# Side Chains at a Helical Interface: A Minibinder Against the Rod Protein FlgB

The target was FlgB, a flagellar basal body rod protein, here from an unclassified planctomycete; the sequence may represent one domain of it. FlgB proteins help form the rod at the base of the bacterial flagellum.

Target sequence: MAESARIAEYLEAGLRASSLRQAVIANNIANMATPGFRRSTLPFEKAFAEAVARGKPVDHQAVLRHIVQPRTGDLNPFGNDVHIDTEVGELVKNSMLYTTYARLLNRMYRQMELAMAPPGA

The binder was an 85-residue minibinder.

Starting design: DIKELIKELFRFMIKQIRKLKDTLEKAKAEFQSVVENPKSTTSDYINAAKGLQLVRKIYLSNKDDLKEEFKSDGNDELWEIFKEL

Predicted starting complex, target first:
Amino acid sequence: MAESARIAEYLEAGLRASSLRQAVIANNIANMATPGFRRSTLPFEKAFAEAVARGKPVDHQAVLRHIVQPRTGDLNPFGNDVHIDTEVGELVKNSMLYTTYARLLNRMYRQMELAMAPPGA
Amino acid sequence: DIKELIKELFRFMIKQIRKLKDTLEKAKAEFQSVVENPKSTTSDYINAAKGLQLVRKIYLSNKDDLKEEFKSDGNDELWEIFKEL
């Protein structure tokens, strides 16, 4: 019971963090022709893994503090560091992650529902 | 209520699909900007077109995944919203 609640909390936090990261990637894509724009990233996985390993709650609201502008890529002809192939690659990886979180949560909720049902129901 | 938790997760995933559709529309608009910019190279045009195609594929894949994972069980209102994505 208590362990299942902690797992669900982690999955929900991961789902929300990956949804936020999708918005970060979308904003990069929306500005691929904007002079002076600098792409942002949201690396939350390490911080979430450390919180789980220490038995501590994952702080979803603190995720915003992990948004960074790496400034490591070359400038494109518009004078910004957005490269569409990079952004799509990040979008693919992020989409696989939040889909996985959603599938695990749905399975957990359905298993809990079945455990509450009368026999033969 | 477990059924309500499943409905809330489905609502969240619908919102995620809408955000991805919005990303696709933004990619379309930025592709047009690349085409219209006199500084754009042929490589820039090709990269933007490939990116748009891949964003579309991700959007469609996510819609399919949502449909398969969250098959309707008393969620008719939410499935009407899904059909309009």

All structures and outcomes below were computed, not measured: a model scored each predicted interface, and whether any design truly binds is unknown.

The site lay mostly on target helices, with Met32 and Phe78 in loops. It mixed nonpolar residues, such as the target's Leu91, Val92 and Leu105, with polar Ser19, Gln22, Ser95 and Asn106, the aromatic rings of Tyr98 and Tyr109, and the charged Arg103, Arg110 and Glu113. Two binder helices covered it. On helix 1, the binder's Ile2, Leu5, Ile6 and Leu9 met the target around Tyr109, while Phe12 and Gln16 reached Ser19. On helix 2, the binder's Leu54, Val55 and Ile58 lined the target's Val88, Leu91 and Val92, and Asp65 formed a salt bridge with Arg103. Each round tried one or more swaps on the current lead, which at first was this starting design.

## Round 1: N62Q

This round replaced Asn62, on the binder's helix 2, with glutamine. Carrying N62Q, the binder was predicted to bind far better than the current lead, and the swap was carried forward. Asn62 had only grazed the target's Ser95, Tyr98 and Thr99. Gln62 formed a hydrogen bond to Ser95 and rested against Tyr98, although the binder's Thr23 lost its hydrogen bond to the target's Gln22. A likely reason is length: glutamine has the same amide group as asparagine on a longer side chain.

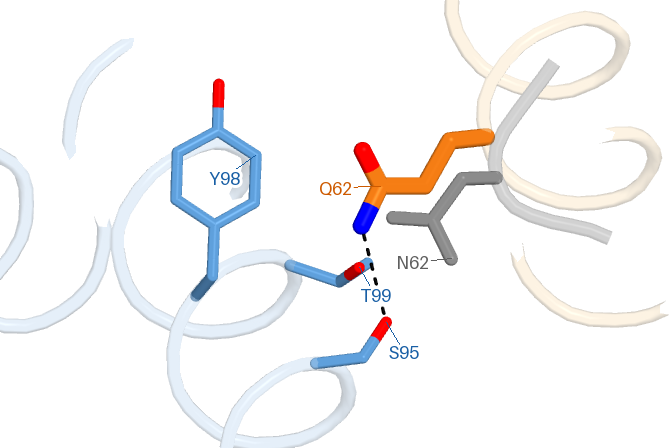
N62Q in close-up, with the old side chain in gray, the new one in orange and the target's Ser95, Tyr98 and Thr99 in blue. Each close-up shows one of several predicted models, with close polar atoms joined by dashes; the text goes by what most predictions agree on, which may be fewer bonds.

## Round 2: I6Y and L54F

Two swaps came together: I6Y on the binder's helix 1 and L54F on helix 2. The modeled complex suggested that the pair loosened binding to the target greatly compared with the current lead, which stayed as it was. Ile6 had nestled against the target's Tyr109 and Arg110, and Leu54 against Val88. With both swaps in place, the model could not settle on a reliable arrangement, so no new contacts could be read. The added bulk of two aromatic rings may have been hard to fit, but the result does not show which swap did the harm.

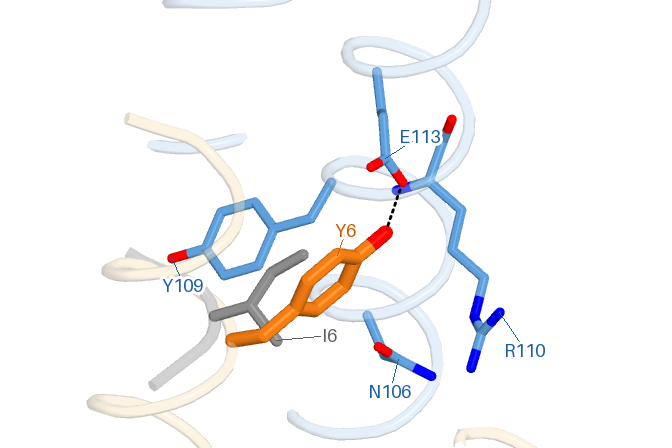
I6Y in close-up, with the target's Asn106, Tyr109, Arg110 and Glu113.

## Round 3: F31D

Here Phe31, near the end of the binder's helix 1, became aspartate. F31D in the binder, when compared with the current lead, produced much looser predicted binding, and it was dropped. Phe31 had made only slight contact with the target's Met32, and the variant's placement was too uncertain to interpret. So small a contact does not explain so large a loss. The swap did exchange a large nonpolar ring for a negative charge, which may have disturbed the binder itself rather than the interface.

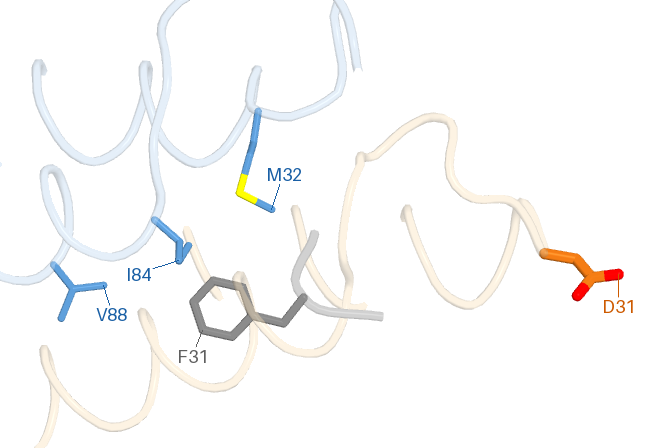
F31D in close-up, the variant laid onto the earlier design's pose, with the target's Met32, Ile84 and Val88.

## Round 4: Q16G and T23N

Both swaps fell on the binder's helix 1: Q16G and T23N. For the double variant, the predicted binding affinity declined sharply, and the current lead was kept. Gln16 had hydrogen-bonded to the target's Ser19 and Gln22 while lying against Ser19 and Tyr98; Gly16 held no steady contact. Asn23 still touched the target's Ala26, as Thr23 had. Elsewhere, the binder's Phe12 lost Tyr98, while Val55 gained Ile29. Glycine has no side chain with which to replace glutamine's contacts, a plausible cause, though T23N was not tested alone.

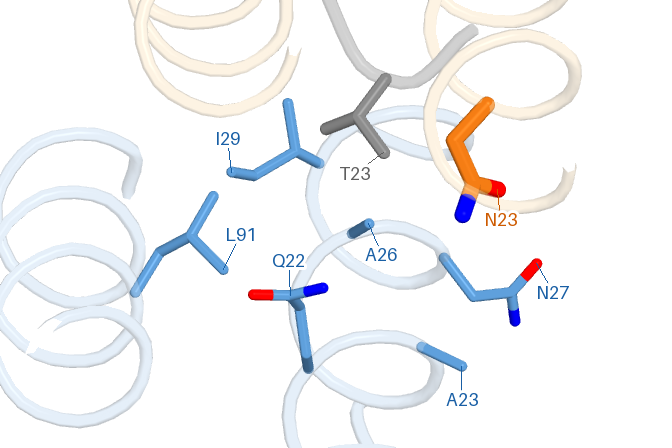
T23N in close-up, with the target's Gln22, Ala26 and Leu91 among the residues drawn.

## Round 5: M13F

Met13, in the middle of the binder's helix 1, became phenylalanine. The effect of M13F on predicted binding, judged against the current lead, was a large reduction, so methionine stayed. Met13 had rested against the target's Ala102. Phe13 kept that contact and added Tyr98, but the binder's Gln62 lost its own place against Tyr98. The bulkier ring may have crowded a neighbor that was already using the same tyrosine.

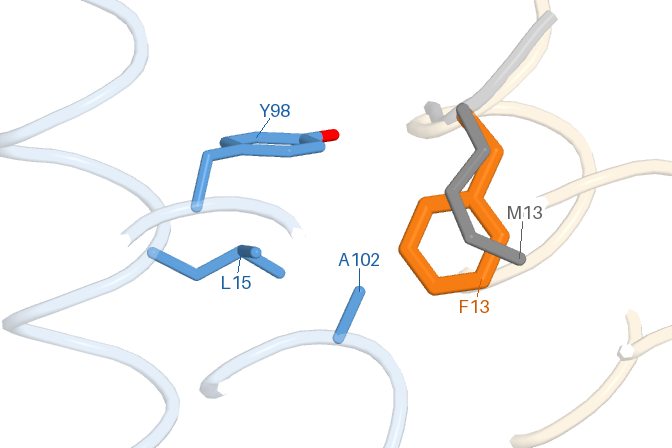
M13F in close-up, with the target's Leu15, Tyr98 and Ala102.

## Round 6: I6R and G51L

This round paired I6R on the binder's helix 1 with G51L near the start of helix 2. Together they made predicted binding stronger than the current lead's, and both were carried forward. Ile6 had offered only nonpolar contact with the target's Tyr109 and Arg110. Arg6 kept both neighbors, hydrogen-bonded to Asn106 and formed a salt bridge with Glu113, despite sitting close to the like charge of Arg110. Gly51 had only brushed Val88; Leu51 lay against both Ile29 and Val88. Opposite charge at one position and added nonpolar surface at the other could each have helped, but the pair could not divide the credit.

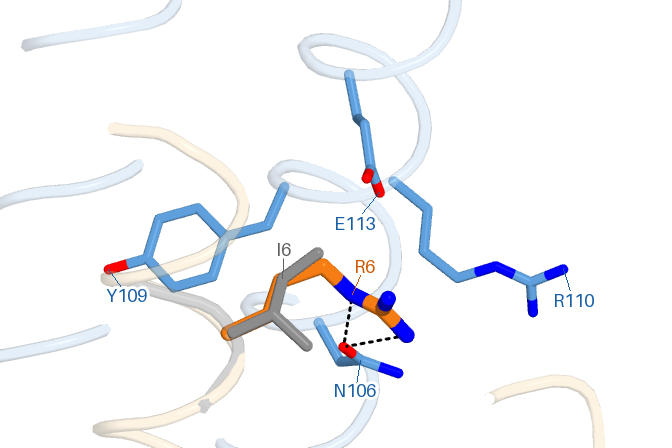
I6R in close-up, with the target's Asn106, Tyr109, Arg110 and Glu113.

## Round 7: F12Y

Phe12, on the binder's helix 1, became tyrosine, which amounts to adding one hydroxyl group. Carrying F12Y, the binder was predicted to bind worse than the current lead, and phenylalanine was retained. Phe12 had touched the target's Leu15, Arg16, Ser19 and Tyr98. Tyr12 kept the first three and gained a hydrogen bond to Ser19, but lost Tyr98. The backbone of the binder's Glu69 also lost a hydrogen bond to Asn106. The new polar contact apparently did not repay what was lost around it.

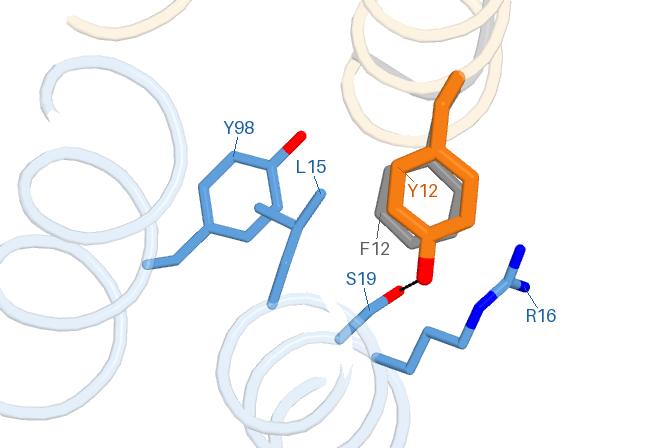
F12Y in close-up, with the target's Leu15, Arg16, Ser19 and Tyr98.

## Round 8: I2Y, E36A and E69F

Three swaps were combined: I2Y and E36A on the binder's helix 1, and E69F on helix 2. The modeled complex suggested that, versus the current lead, the trio left binding to the target about the same, and none was carried forward. Tyr2 touched the same target residues as Ile2: Tyr109, Met112, Glu113 and Met116. Position 36 had no steady contact before or after. Phe69 gave up Glu69's hydrogen bonds to Asn106 but spread over Ala102, Arg103 and Asn106. Nonpolar contact may have offset the lost polar contact, although three swaps at once could hide opposing effects.

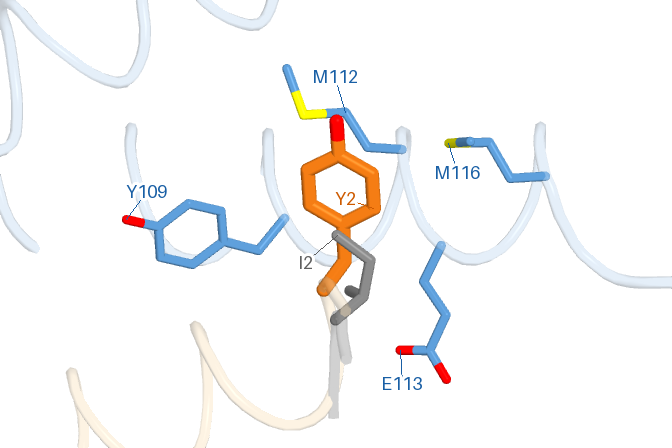
I2Y in close-up, with the target's Tyr109, Met112, Glu113 and Met116.

## Round 9: Q16N, Q62H and S72A

Again three swaps arrived together: Q16N on the binder's helix 1, and Q62H and S72A on helix 2. In combination they produced tighter predicted binding than the current lead, and all three were carried forward. Asn16 kept the hydrogen bonds to the target's Ser19 and Gln22, with a further one from its backbone to Gln22, and still touched Tyr98. His62 preserved both the hydrogen bond to Ser95 and the contact with Tyr98. Position 72 had no steady contact either way. Both contacting swaps stayed polar, which may be why the hydrogen bonds survived; the gain itself cannot be assigned to any one of them.

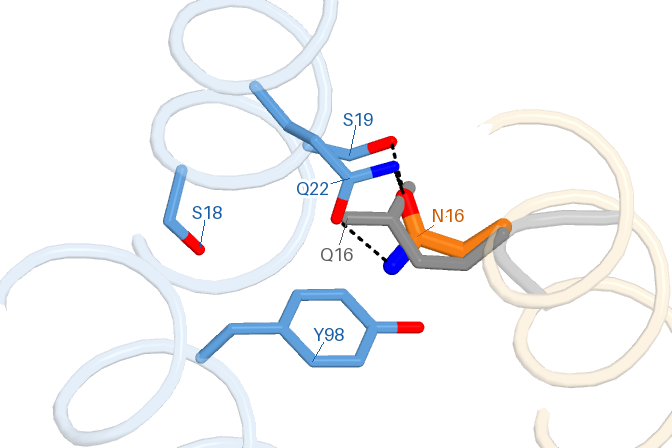
Q16N in close-up, with the target's Ser18, Ser19, Gln22 and Tyr98.

## Round 10: I2P and L9H

Two helix 1 positions changed in the binder: I2P and L9H. For the double variant, the predicted binding affinity declined sharply, and the current lead stood. Pro2 lost the target's Tyr109 but kept Met112, Glu113 and Met116. His9 held on to Leu105, Asn106 and Tyr109, touched Ala102, and its side chain hydrogen-bonded to that residue's backbone. More listed contacts did not mean better predicted binding here. Histidine's polarity may have suited this partly nonpolar spot less well than leucine, though I2P could equally have contributed.

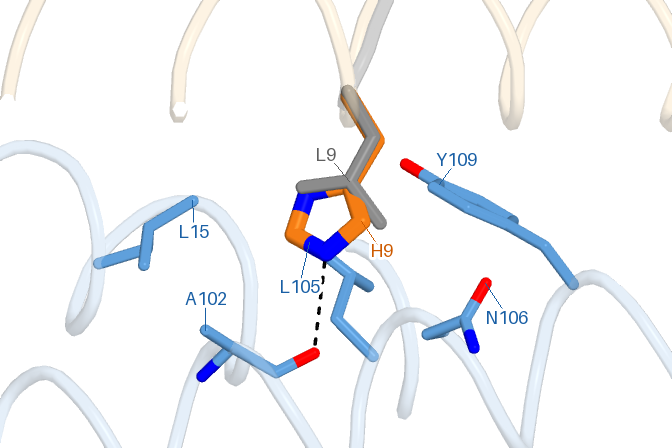
L9H in close-up, with the target's Ala102, Leu105, Asn106 and Tyr109 among the residues drawn.

## Round 11: I2F, T23N and E69D

This round combined I2F and T23N on the binder's helix 1 with E69D on helix 2. The effect on predicted binding, judged against the current lead, was a large reduction, and all three were dropped. Phe2 touched the same four target residues as Ile2. Asn23 only skimmed Ala26, where Thr23 had rested firmly. Asp69 kept the salt bridge with Arg103 but no longer lay against it, as might be expected of a shorter acidic side chain. The binder's Leu20 and Asn47 also lost Leu91 and Ile84. These modest changes do not fully account for the size of the drop, or say which swap caused it.

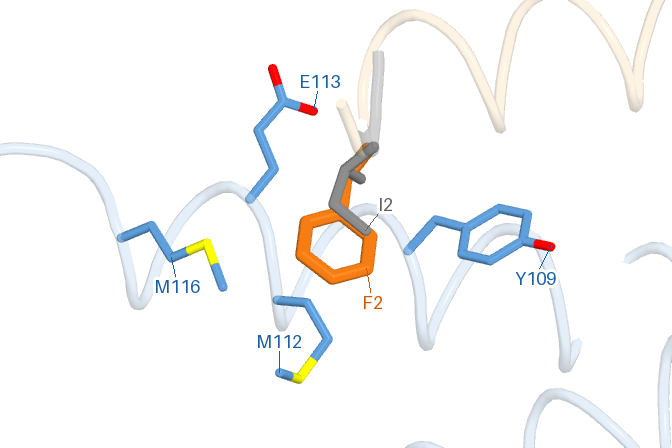
I2F in close-up, with the target's Tyr109, Met112, Glu113 and Met116.

## Round 12: R6E and N47K

The binder's Arg6, on helix 1, became glutamate, and Asn47, on helix 2, became lysine. Together, R6E and N47K made predicted binding much weaker, and the current lead was kept. Arg6 had paired with the target's Glu113 while lying along Tyr109 and Arg110; Asn47 had touched Ile84. The variant's arrangement could not be predicted with confidence, so its contacts stayed unread. Glutamate would place a negative charge near the negative Glu113, a reasonable suspect, but N47K was never separated from it.

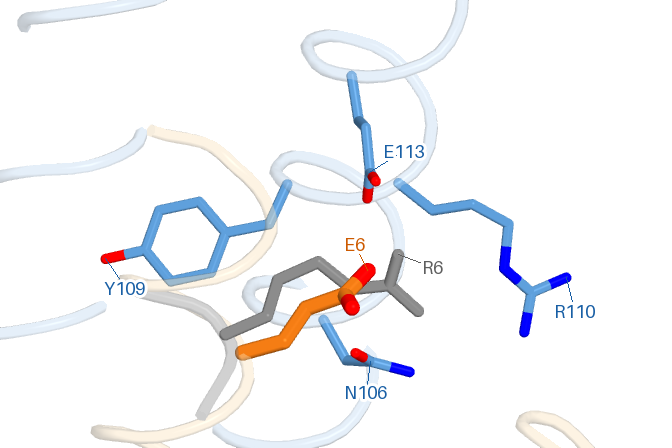
R6E in close-up, the variant laid onto the earlier design's pose, with the target's Asn106, Tyr109, Arg110 and Glu113.

## Round 13: L51G

A single swap returned position 51, on the binder's helix 2, to glycine. Carrying L51G, the binder was predicted to bind worse than the current lead, so leucine stayed. Leu51 had lain against the target's Ile29, Met32 and Ile84; Gly51 merely grazed Ile84 and Val88. The binder's Asn47 also lost Ile84. The likely reason is the loss of leucine's nonpolar side chain. Tested alone, this swap supported a real share for Leu51 in the lead's predicted strength.

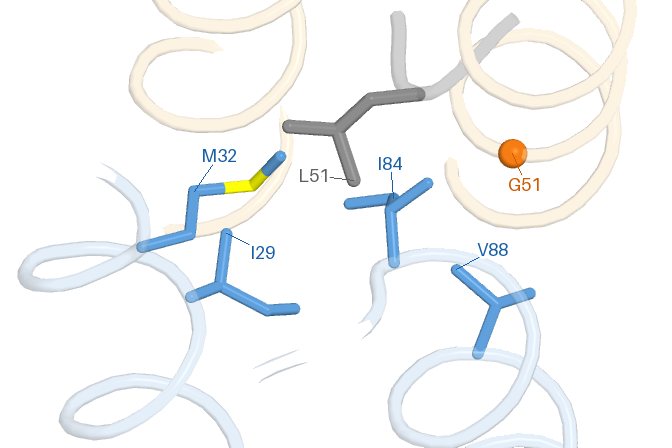
L51G in close-up, with the target's Ile29, Met32, Ile84 and Val88.

## Round 14: F12A, L51I and D65E

Three swaps were made: F12A on the binder's helix 1, and L51I and D65E on helix 2. The modeled complex suggested that the set loosened binding to the target compared with the current lead, which was left unchanged. Phe12's contacts with Leu15, Arg16, Ser19 and Tyr98 disappeared, leaving only a hydrogen bond from Ala12's backbone to Tyr98. Ile51 kept Met32 and Ile84 but lost Ile29. Asp65's backbone hydrogen bond to Arg103 gave way to slight contact from Glu65. Alanine's small size makes F12A a natural suspect, without proving it.

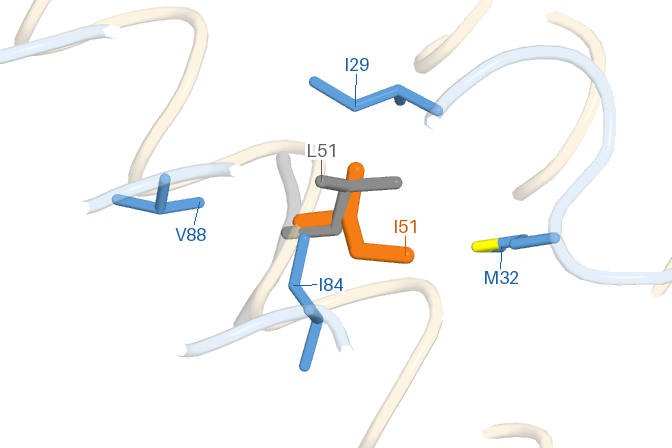
L51I in close-up, with the target's Ile29, Met32, Ile84 and Val88.

## Round 15: K19Y

Lys19, on the binder's helix 1, became tyrosine. K19Y in the binder, when compared with the current lead, produced much looser predicted binding, and lysine was retained. Lys19 had only skimmed the target's Gln22, while Tyr19 settled against Ala23. Yet the binder's Asp73, on the other helix, lost its hydrogen bond to Asn106 and its salt bridge with Arg110. The bulky ring may have shifted the binder slightly, but the contacts alone do not establish this.

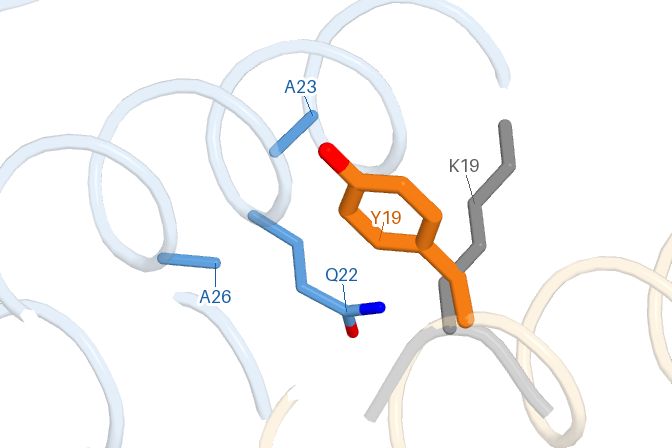
K19Y in close-up, with the target's Gln22, Ala23 and Ala26.

## Round 16: L66W, E69Y and D73Y

Three aromatic residues entered the binder's helix 2: L66W, E69Y and D73Y. For this triple variant, the predicted binding affinity declined sharply, and none was kept. Leu66 had touched the target's Thr99, Glu69 had formed a salt bridge with Arg103, and Asp73 had bonded to Asn106 and Arg110. No trustworthy arrangement emerged for the variant. Losing two negative charges that faced arginines may have hurt, although E69F had been tolerated within the round 8 combination, so the loss of Glu69 alone is a weak explanation.

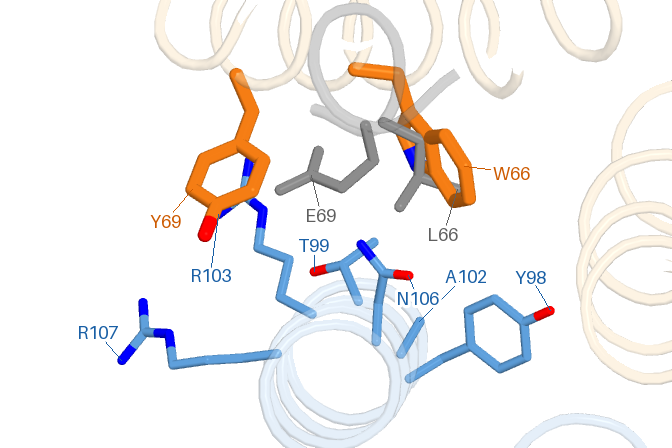
E69Y and L66W in close-up, the variant laid onto the earlier design's pose, with the target's Thr99, Ala102, Arg103 and Asn106 among the residues drawn.

## Round 17: F10L, M13D and E30M

All three swaps sat on the binder's helix 1: F10L, M13D and E30M. Their joint effect on predicted binding, judged against the current lead, was a large reduction, and the lead stayed as it was. Leu10 lost Phe10's contact with the target's Asn106. Asp13 exchanged Met13's contact with Ala102 for a hydrogen bond to Tyr98. Met30 gained Ile29 and Met32, but Asn16 lost its hydrogen bonds to Gln22. A charged aspartate may have suited the space beside Ala102 poorly, though the swaps were not separated.

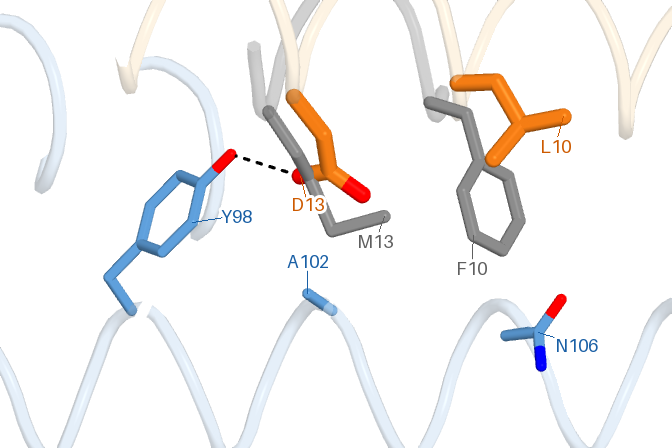
M13D and F10L in close-up, with the target's Tyr98, Ala102 and Asn106.

## The final design

The best design overall was the lead from round 9, predicted to bind far better than the start. It differed by I6R, Q16N, G51L, N62H and S72A.

Final design: DIKELRKELFRFMIKNIRKLKDTLEKAKAEFQSVVENPKSTTSDYINAAKLLQLVRKIYLSHKDDLKEEFKADGNDELWEIFKEL

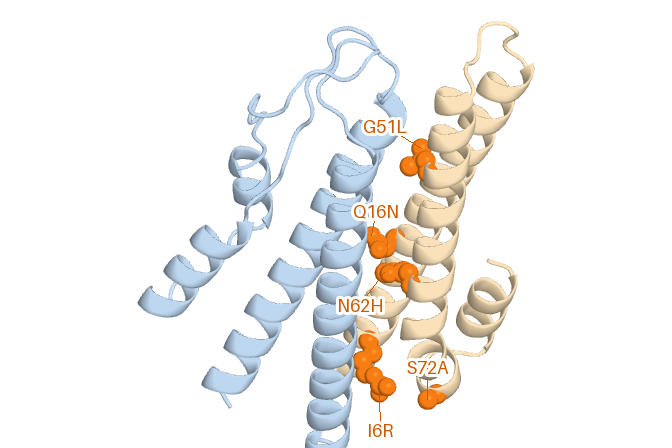
The whole final complex, with the target in pale blue, the binder in pale orange and the side chains that differ from the start as orange spheres.

## What this target wants from a binder

The predictions favored a helix 1 that was nonpolar where it met nonpolar surface. At position 12, phenylalanine was preferred to tyrosine in a direct test, and alanine fared badly in company. At position 13, methionine was clearly preferred to phenylalanine. Position 6 appeared to suit arginine, which can pair with the target's Glu113; tyrosine and glutamate there appeared only in losing pairs. Position 16 seemed to want a short polar side chain for the target's Ser19 and Gln22, and glycine is best avoided.

On helix 2, the predictions favored leucine at position 51, beside the target's Ile29, Met32 and Ile84, with glycine a tested step down. Position 62 called for a polar side chain long enough to reach Ser95 while touching Tyr98: glutamine clearly surpassed asparagine, and histidine was part of a later gain. Acidic residues at 65, 69 and 73 matched the target's Arg103 and Arg110, but their separate worth remains unsettled.

Finally, the predictions warned against bulk or charge even where contact was slight. K19Y and F31D, each tested alone, brought large predicted losses at positions that barely met the target. A contact list is a useful guide to this interface, but not a complete account of it.